Recognizing a basic, ring-studded helical surface: a minibinder for DarP

The target is the dual-action ribosomal maturation protein DarP from Alteromonadales, a bacterial protein involved in ribosome maturation; the sequence may be one domain of it.

Target sequence: MNDEWQNEVDPDEEIIYISKSELKRDAIMHLELGEKLINLSPANLEKIPMDAELSEAVHLAVKIRNKHGAFKRQVNYVGKLLRSRELEPINIAIAKVENQHLIANQYFHKLENLRDQVIEQGDDAINQLLAEYPDLERPKLRQLVRQAKKEASLNKPPKSARQIFQYLKENIPAED

The binder is an 80-residue minibinder, and its sequence at the outset is the first template.

Starting binder: MESADEIERELFQAVFNNAILELYDRFEEYFGDLSEEEVDEKFNQFVKELNDSSEYIYENYSASEFRKVYIKLFEKFLSQ

Predicted complex (target, then binder):
């Protein structure tokens, strides 16, 4: 029995191993792309160039989301369908949606920081904010800050902090 | 051009949809001795709680904050 020979690396095993690694990476890529498609809003999904077969498979996955085992298998099937298609037009369309979301997230992060600053620093932060955005209403901001601090101290949902965020969103434009 | 409100709701929906995909695998592993139908039924209870809470969450949190909220809700649900 050649037990010590079983530890040697077979060149054929290395070739097969490399090929298996490429197949696994390819399958993961298509699965991840399928997940992105299924997670798009209906409006954004309409922007994606899909043939009828792919479109039907994606919409079915969305429809059966509450049957989670079947949903998981349908997501895998969408990934399989993607393997036989040119992905570049799909990737370009998804990249446009993702870039829009990135820009929006930067704007929302700015608003969240401003909200947190006025809650934490009170009048000092409100004065700084009004210097840049003079149309904001000081009495409204002061009232919301007081309410937000009270809600936090009582471990209540942060309704007033959210209202500060919404107020800023309505009055501070997104950056160009 | 979409309004800031419309874009925020799209981001909120994307976070929710990603959570469903991500958490089901964790949920299935956590309840590994249950049948697929039993796991789906329990997970649907959680999804129903998220759906019932979605307008409440939107009214109280931004989309970027939703991940923290859904993690707390998931942990609370598992601790029942």
């Amino acid at each position: 029995m050649n037990d010590e020979w079983q530890n040697e690396v077979d060149p054929d095993e290395e070739i097969i191993y490399i090929s298996k690694s490429e197949l696994k990476r390819d399958a993961i890529m298509h699965l991840e792309l399928g997940e992105k498609l299924i997670n798009l809003s209906p409006a954004n999904l309409e922007k994606i160039p899909m043939d009828a077969e792919l479109s039907e498979a994606v919409h079915l996955a969305v429809k059966i989301r509450n049957k989670h085992g079947a949903f998981k298998r349908q997501v895998n099937y969408v990934g399989k369908l993607l393997r036989s298609r040119e992905l570049e037009p799909i990737n370009i369309a998804i990249a446009k949606v993702e870039n829009q979301h990135l820009i929006a997230n930067q704007y929302f992060h700015k608003l969240e920081n401003l909200r947190d600053q006025v809650i934490e620093q009170g009048d000092d932060a409100i004065n700084q904010l009004l210097a840049e955005y003079p149309d904001l209403e000081r009495p409204k901001l002061r009232q919301l800050v007081r309410q937000a601090k009270k809600e936090a101290s009582l471990n209540k949902p942060p309704k007033s902090a959210r209202q500060i965020f919404q107020y800023l969103k309505e009055n501070i434009p997104a950056e160009d | 051009m979409e309004s800031a409100d419309e874009i925020e709701r799209e981001l909120f929906q994307a976070v929710f949809n990603n959570a469903i995909l991500e958490l089901y695998d964790r949920f299935e592993e956590y309840f590994g001795d249950l049948s697929e139908e039993e796991v789906d039924e329990k997970f649907n209870q959680f999804v129903k709680e998220l759906n019932d809470s979605s307008e409440y969450i939107y009214e109280n949190y931004s989309a970027s904050e939703f991940r923290k909220v859904y993690i707390k809700l998931f942990e609370k649900f598992l601790s029942q």

The site lies mostly on target helices, with loops contributing R65, N66, K67, P157 and P158. Positive charge dominates it, through residues such as K67, K72, R73, R115, R162 and K169, while E35 and E112 are its only acids. Between the charges lie the aromatic residues H68, F71, H101, F108 and F165. No binder here has been made or tested: structures and effects on binding alike are computed. The starting design has no bound pose that can be trusted, so its contacts cannot be read. Each trial changes the current template, and a swap is carried forward only if the prediction favors it.

Trial 1. S64G, in helix 3 of the binder, is predicted to leave the stability of the complex about where it was, and the template stays as it is. The swap removes a small hydroxyl side chain and leaves only hydrogen. Neither version has a trustworthy pose, so no contact can be called on to explain the result.

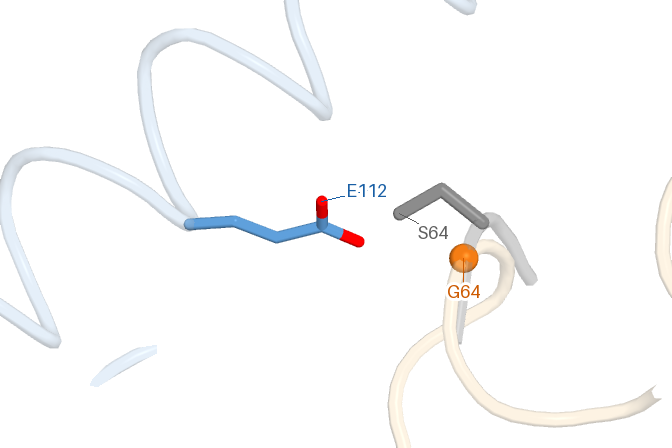
Close-up of S64G, with the old side chain gray, the new one orange and the target's E112 blue. These views use one predicted model apiece and draw its polar contacts as dashes; the discussion ignores those that don't recur across predictions.

Trial 2. E8K, in helix 1, is predicted to destabilize the complex, so E8 remains in the template. The swap turns a negative side chain into a positive one. Against a site this rich in lysine and arginine, repulsion is a reasonable suspicion, but without a reliable pose it cannot be traced to any one contact.

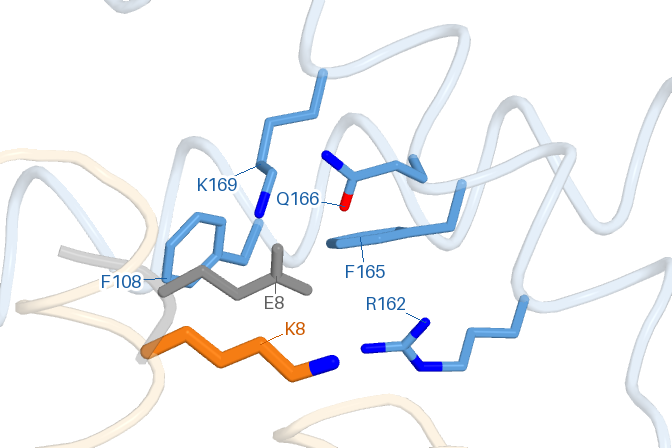
Close-up of E8K with the target's F108, R162, F165, Q166 and K169.

Trial 3. E8D, at the same helix 1 position, is also predicted to destabilize the complex, and the template is again unchanged. Aspartate keeps the negative charge but is shorter. Charge alone therefore does not account for position 8; the reach of glutamate may matter too, though there is still no dependable pose to show it.

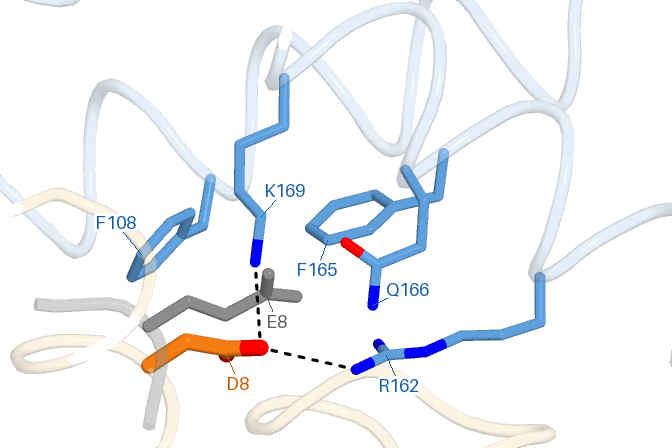
Close-up of E8D with the target's F108, R162, F165, Q166 and K169.

Trial 4. N17L, farther along helix 1, is predicted to destabilize the complex and is set aside. A polar amide gives way to a purely nonpolar side chain. The loss of hydrogen-bonding ability may be the reason, but the contacts of both versions are unresolved.

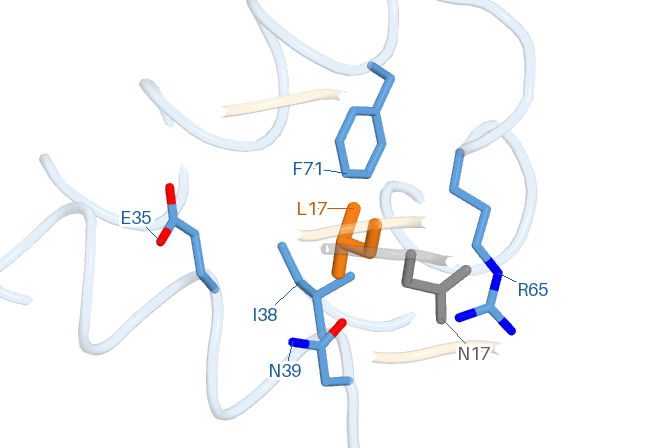
Close-up of N17L with the target's E35, I38, N39, R65 and F71.

Trial 5. Y61R, in the loop before helix 3, is predicted to destabilize the complex, and Y61 stays. The swap trades an aromatic ring for a long, positively charged chain. Adding positive charge opposite a basic surface is a plausible handicap, as is losing the ring; with no settled pose, the two cannot be separated.

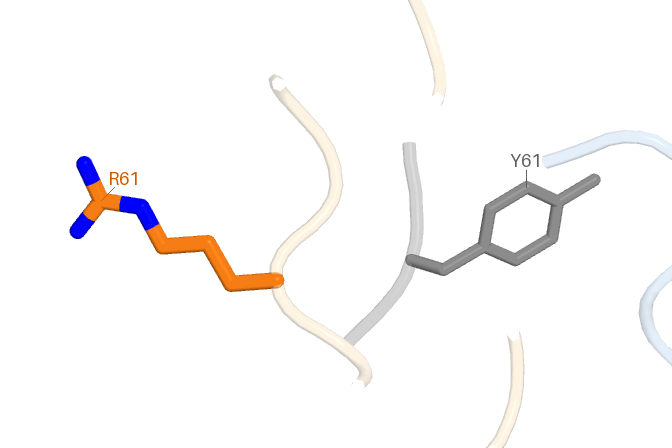
Close-up of Y61R, with the old binder laid onto the new pose; no target residue is close enough to be drawn.

Trial 6. N17V, a second swap at position 17 of helix 1, is predicted to destabilize the complex, as N17L is, and the template keeps its asparagine. Valine is smaller than leucine but just as nonpolar. That both fall short hints that this position needs a polar group, although no contact can yet confirm it.

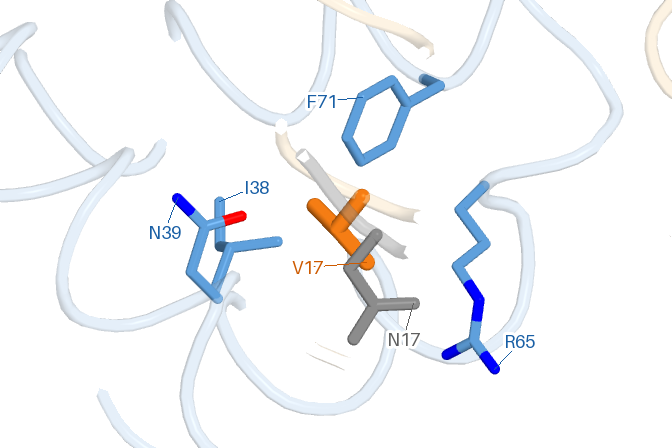
Close-up of N17V with the target's I38, N39, R65 and F71.

Trial 7. S62H, in the same loop as Y61, is predicted to make little difference to the stability of the complex, and S62 is retained. Histidine brings a ring and more bulk in place of a small hydroxyl side chain. Neither version has a pose firm enough to say why so large a change counts for so little.

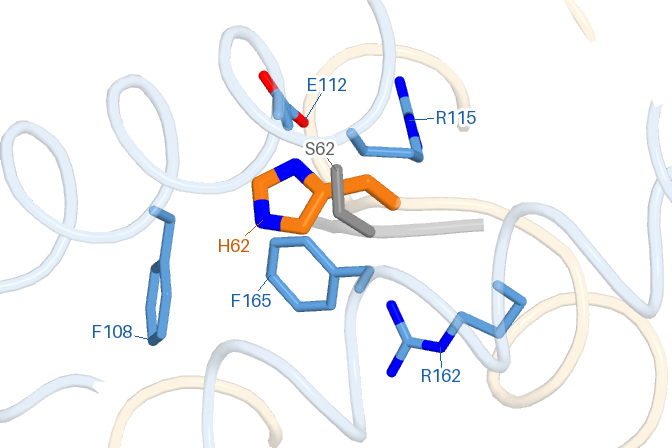
Close-up of S62H with the target's F108, E112, R115, R162 and F165.

Trial 8. E59P, near the end of helix 2, is predicted to destabilize the complex and goes no further. Proline fits poorly within most helices and also removes a negative charge. Either effect could be to blame, and the unresolved contacts do not choose between them.

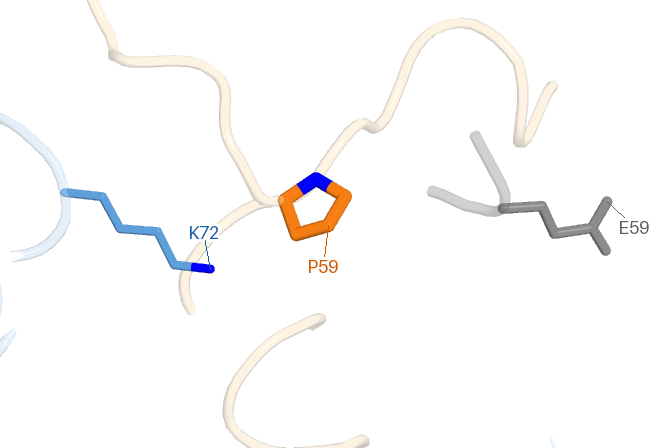
Close-up of E59P, with the old binder laid onto the new pose and the target's K72 drawn.

Trial 9. L11T, in helix 1, is predicted to leave the complex about as stable as before, so the template still has L11. The swap replaces a greasy side chain with a smaller one bearing a hydroxyl. A cost would be unsurprising if leucine were buried against the target, but no reliable pose shows whether it is.

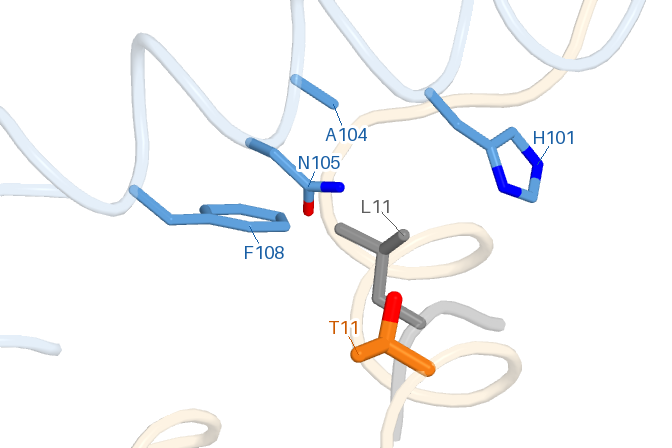
Close-up of L11T with the target's H101, A104, N105 and F108.

Trial 10. S62T, back in the loop, is predicted to stabilize the complex by a large margin, and T62 enters the template. The model now has a confident pose, in which T62 hydrogen-bonds to the target's E112 and touches both E112 and F165. Threonine keeps serine's hydroxyl and adds a methyl group, a combination that probably suits a spot between an acid and an aromatic ring. The old contacts were unresolved, so what exactly is gained remains uncertain.

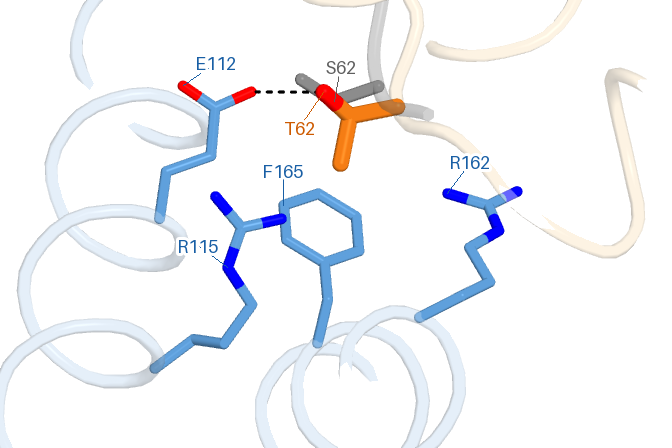
Close-up of S62T with the target's E112, R115, R162 and F165.

Trial 11. E65D, in helix 3, is predicted to destabilize the complex, and E65 stays in the template. Both acids form a salt bridge with the target's R115, but D65 also sits close to E112, a like charge that may count against it. Elsewhere, binder residue D40 loses its contact with K67 and its hydrogen bond to the backbone of H68, and the backbone of Y61 loses its hydrogen bond to R162. E8 gains contact with F165, and E10 with S41.

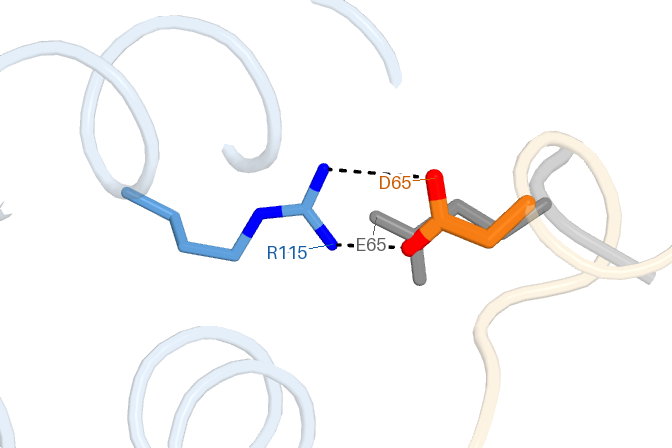
Close-up of E65D with the target's R115.

Trial 12. E10K, in helix 1, is predicted to destabilize the complex severely, and the template keeps E10. The glutamate hydrogen-bonds to the target's N44; the lysine manages only slight contact with S41 and A43. Losing that polar partnership is a likely part of the cost. The binder's N17 also gives up its hydrogen bond to the backbone of N39, and D40 loses its contacts with K67 and H68. A new salt bridge between the binder's D25 and the target's K72 does not make up for this in the prediction.

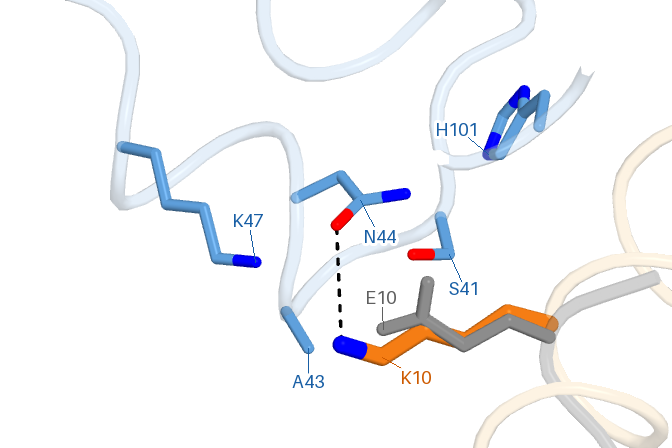
Close-up of E10K with the target's S41, A43, N44, K47 and H101.

Trial 13. N44E, in helix 2 of the binder, is predicted to stabilize the complex, and E44 joins T62 in the template. The asparagine hydrogen-bonds to the target's N66 and rests against it; the glutamate instead forms a salt bridge with K67. Supplying an acid to a basic patch is the likely benefit. Nearby, D40 exchanges its contacts with K67 and the backbone of H68 for a hydrogen bond to the backbone of G69, while E8 reaches F165 and L21 reaches E35.

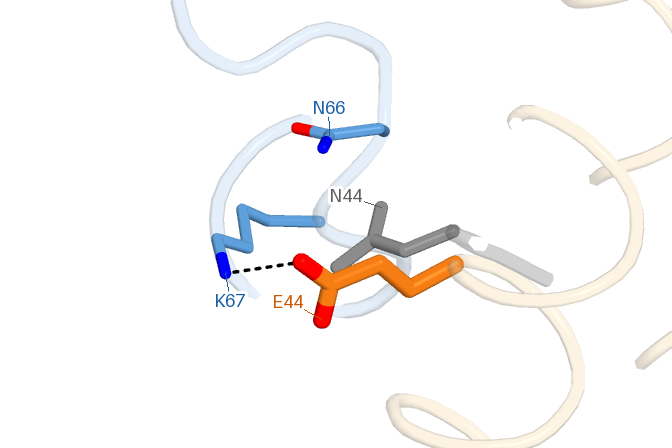
Close-up of N44E with the target's N66 and K67.

Trial 14. E36K, also in helix 2, is predicted to have almost no effect on the stability of the complex, and E36 is kept. This is puzzling, because the glutamate's salt bridge with the target's R73 disappears, the lysine finds no lasting partner, and E8 loses its contact with F165. The contacts do not explain why so little changes, though the bridge to R73 may simply contribute little.

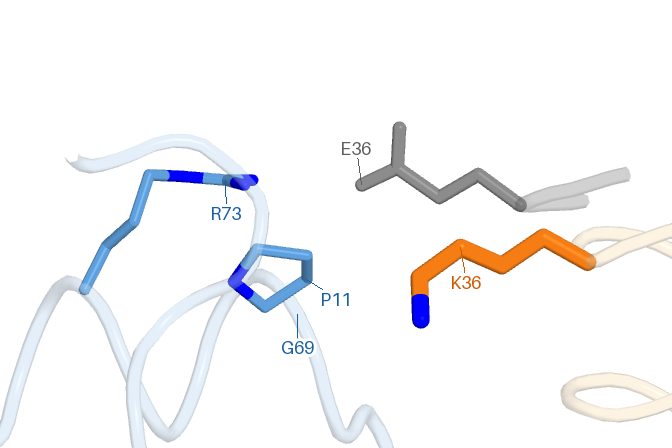
Close-up of E36K with the target's P11, G69 and R73.

Trial 15. T62Y, at the loop position changed earlier, is predicted to destabilize the complex severely, and T62 stays. The hydrogen bond to E112 and the contact with F165 vanish, leaving Y62 with only a light touch on R115 and R162. Tyrosine is probably too large for the place threonine occupies. The whole pose shifts: A4 leaves K169, E8 leaves F165, and I7 trades F108 for H101 and A104, while E2 picks up a hydrogen bond to S41.

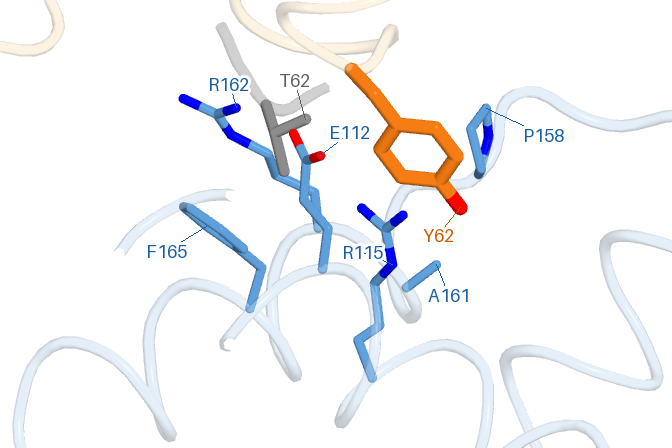
Close-up of T62Y with the target's E112, R115, P158, A161, R162 and F165.

Trial 16. Y61P, next door in the loop, is predicted to destabilize the complex severely, so Y61 remains. The tyrosine rests on the target's P158, and its backbone hydrogen-bonds to R162; the proline keeps no more than a faint contact with R162. Loss of the aromatic ring is a plausible cause, and would also fit the result for Y61R. The pose shifts here too, with A4 losing K169 and both I7 and E8 losing their phenylalanine contacts, while E2 gains a hydrogen bond to the target's N44.

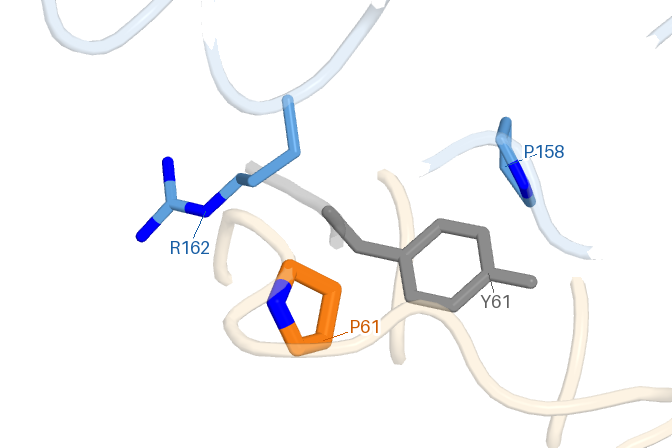
Close-up of Y61P with the target's P158 and R162.

Trial 17. Y24V, in helix 1, is predicted to stabilize the complex by a large margin, and V24 becomes part of the template. Little is given up: the backbone hydrogen bond to the target's H68 and the contacts with H68 and F71 all persist, and V24 touches K72 as well. Around it, I20 gains contact with F71, and E28 with K72. The smaller side chain may let its neighbors settle closer to the target.

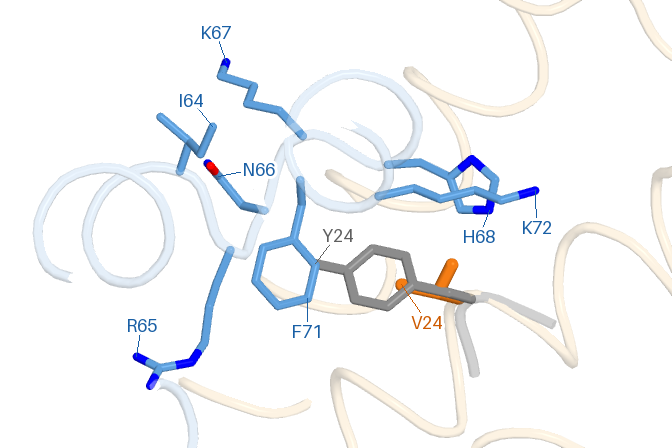
Close-up of Y24V with the target's I64, R65, N66, K67, H68, F71 and K72.

Trial 18. E10F, a second swap at position 10 of helix 1, is predicted to destabilize the complex, and E10 is retained. In the template, this glutamate hydrogen-bonds to the target's N44 and H101 and lies against H101; the phenylalanine rests on S41 and A43 instead. As with E10K, the loss of the polar contacts is the likeliest cost. E8 also loses F165, and a new salt bridge from E2 to K47 does not offset the change in the prediction.

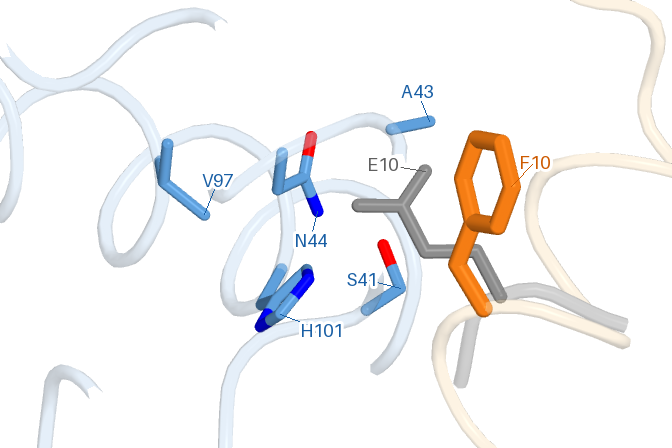
Close-up of E10F with the target's S41, A43, N44, V97 and H101.

The overall best is the template left by these trials, the starting design with S62T+N44E+Y24V. It is predicted to form a far more stable complex than the start.

Final binder: MESADEIERELFQAVFNNAILELVDRFEEYFGDLSEEEVDEKFEQFVKELNDSSEYIYENYTASEFRKVYIKLFEKFLSQ

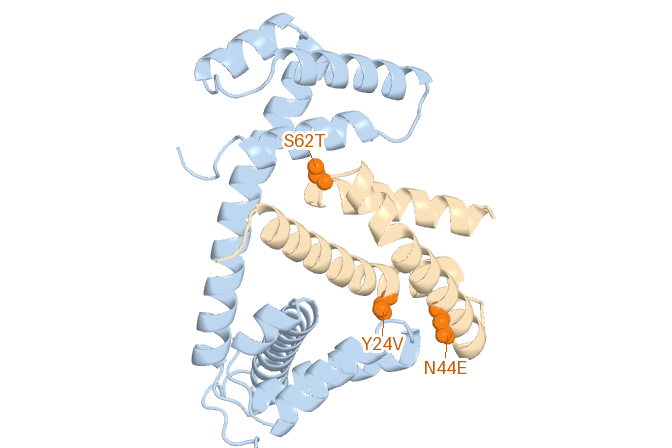
The whole final complex, with the target pale blue, the binder pale orange, and the side chains that differ from the start shown as orange spheres.

What this target wants, so far as the predictions show, is a binder whose acids meet its lysines and arginines while modest nonpolar side chains cover its rings. Helix 1 of the binder carries much of the interface. At position 8 the predictions favor glutamate, which in the final model bridges to R162 and K169 and touches F108 and F165; neither aspartate nor lysine serves as well. Position 10 also favors glutamate, for its hydrogen bonds to N44 and H101, over lysine or phenylalanine. Position 17 favors asparagine, which bonds to the backbone of N39, over leucine or valine. At position 24, valine is strongly favored over tyrosine beside H68, F71 and K72.

In helix 2, an acid at position 44 is favored for its bridge to K67, whereas the bridge from E36 to R73 appears dispensable. In the loop, position 61 wants tyrosine against P158, not arginine or proline. Position 62 wants threonine, small enough to fit and able to hydrogen-bond to E112; serine and histidine are predicted to do less well, and tyrosine much worse. In helix 3, E65 is preferred to aspartate opposite R115.

Some positions remain open. L11 lies against H101, A104 and F108 in the final model, and S64 hydrogen-bonds to E112, yet L11T and S64G made little predicted difference when tried without a trustworthy pose. Their roles deserve another test in the final design. Overall, the predictions advise against putting positive charge at positions 8 and 10, nonpolar side chains at 17, or bulk at 62, and against assuming that every visible salt bridge matters.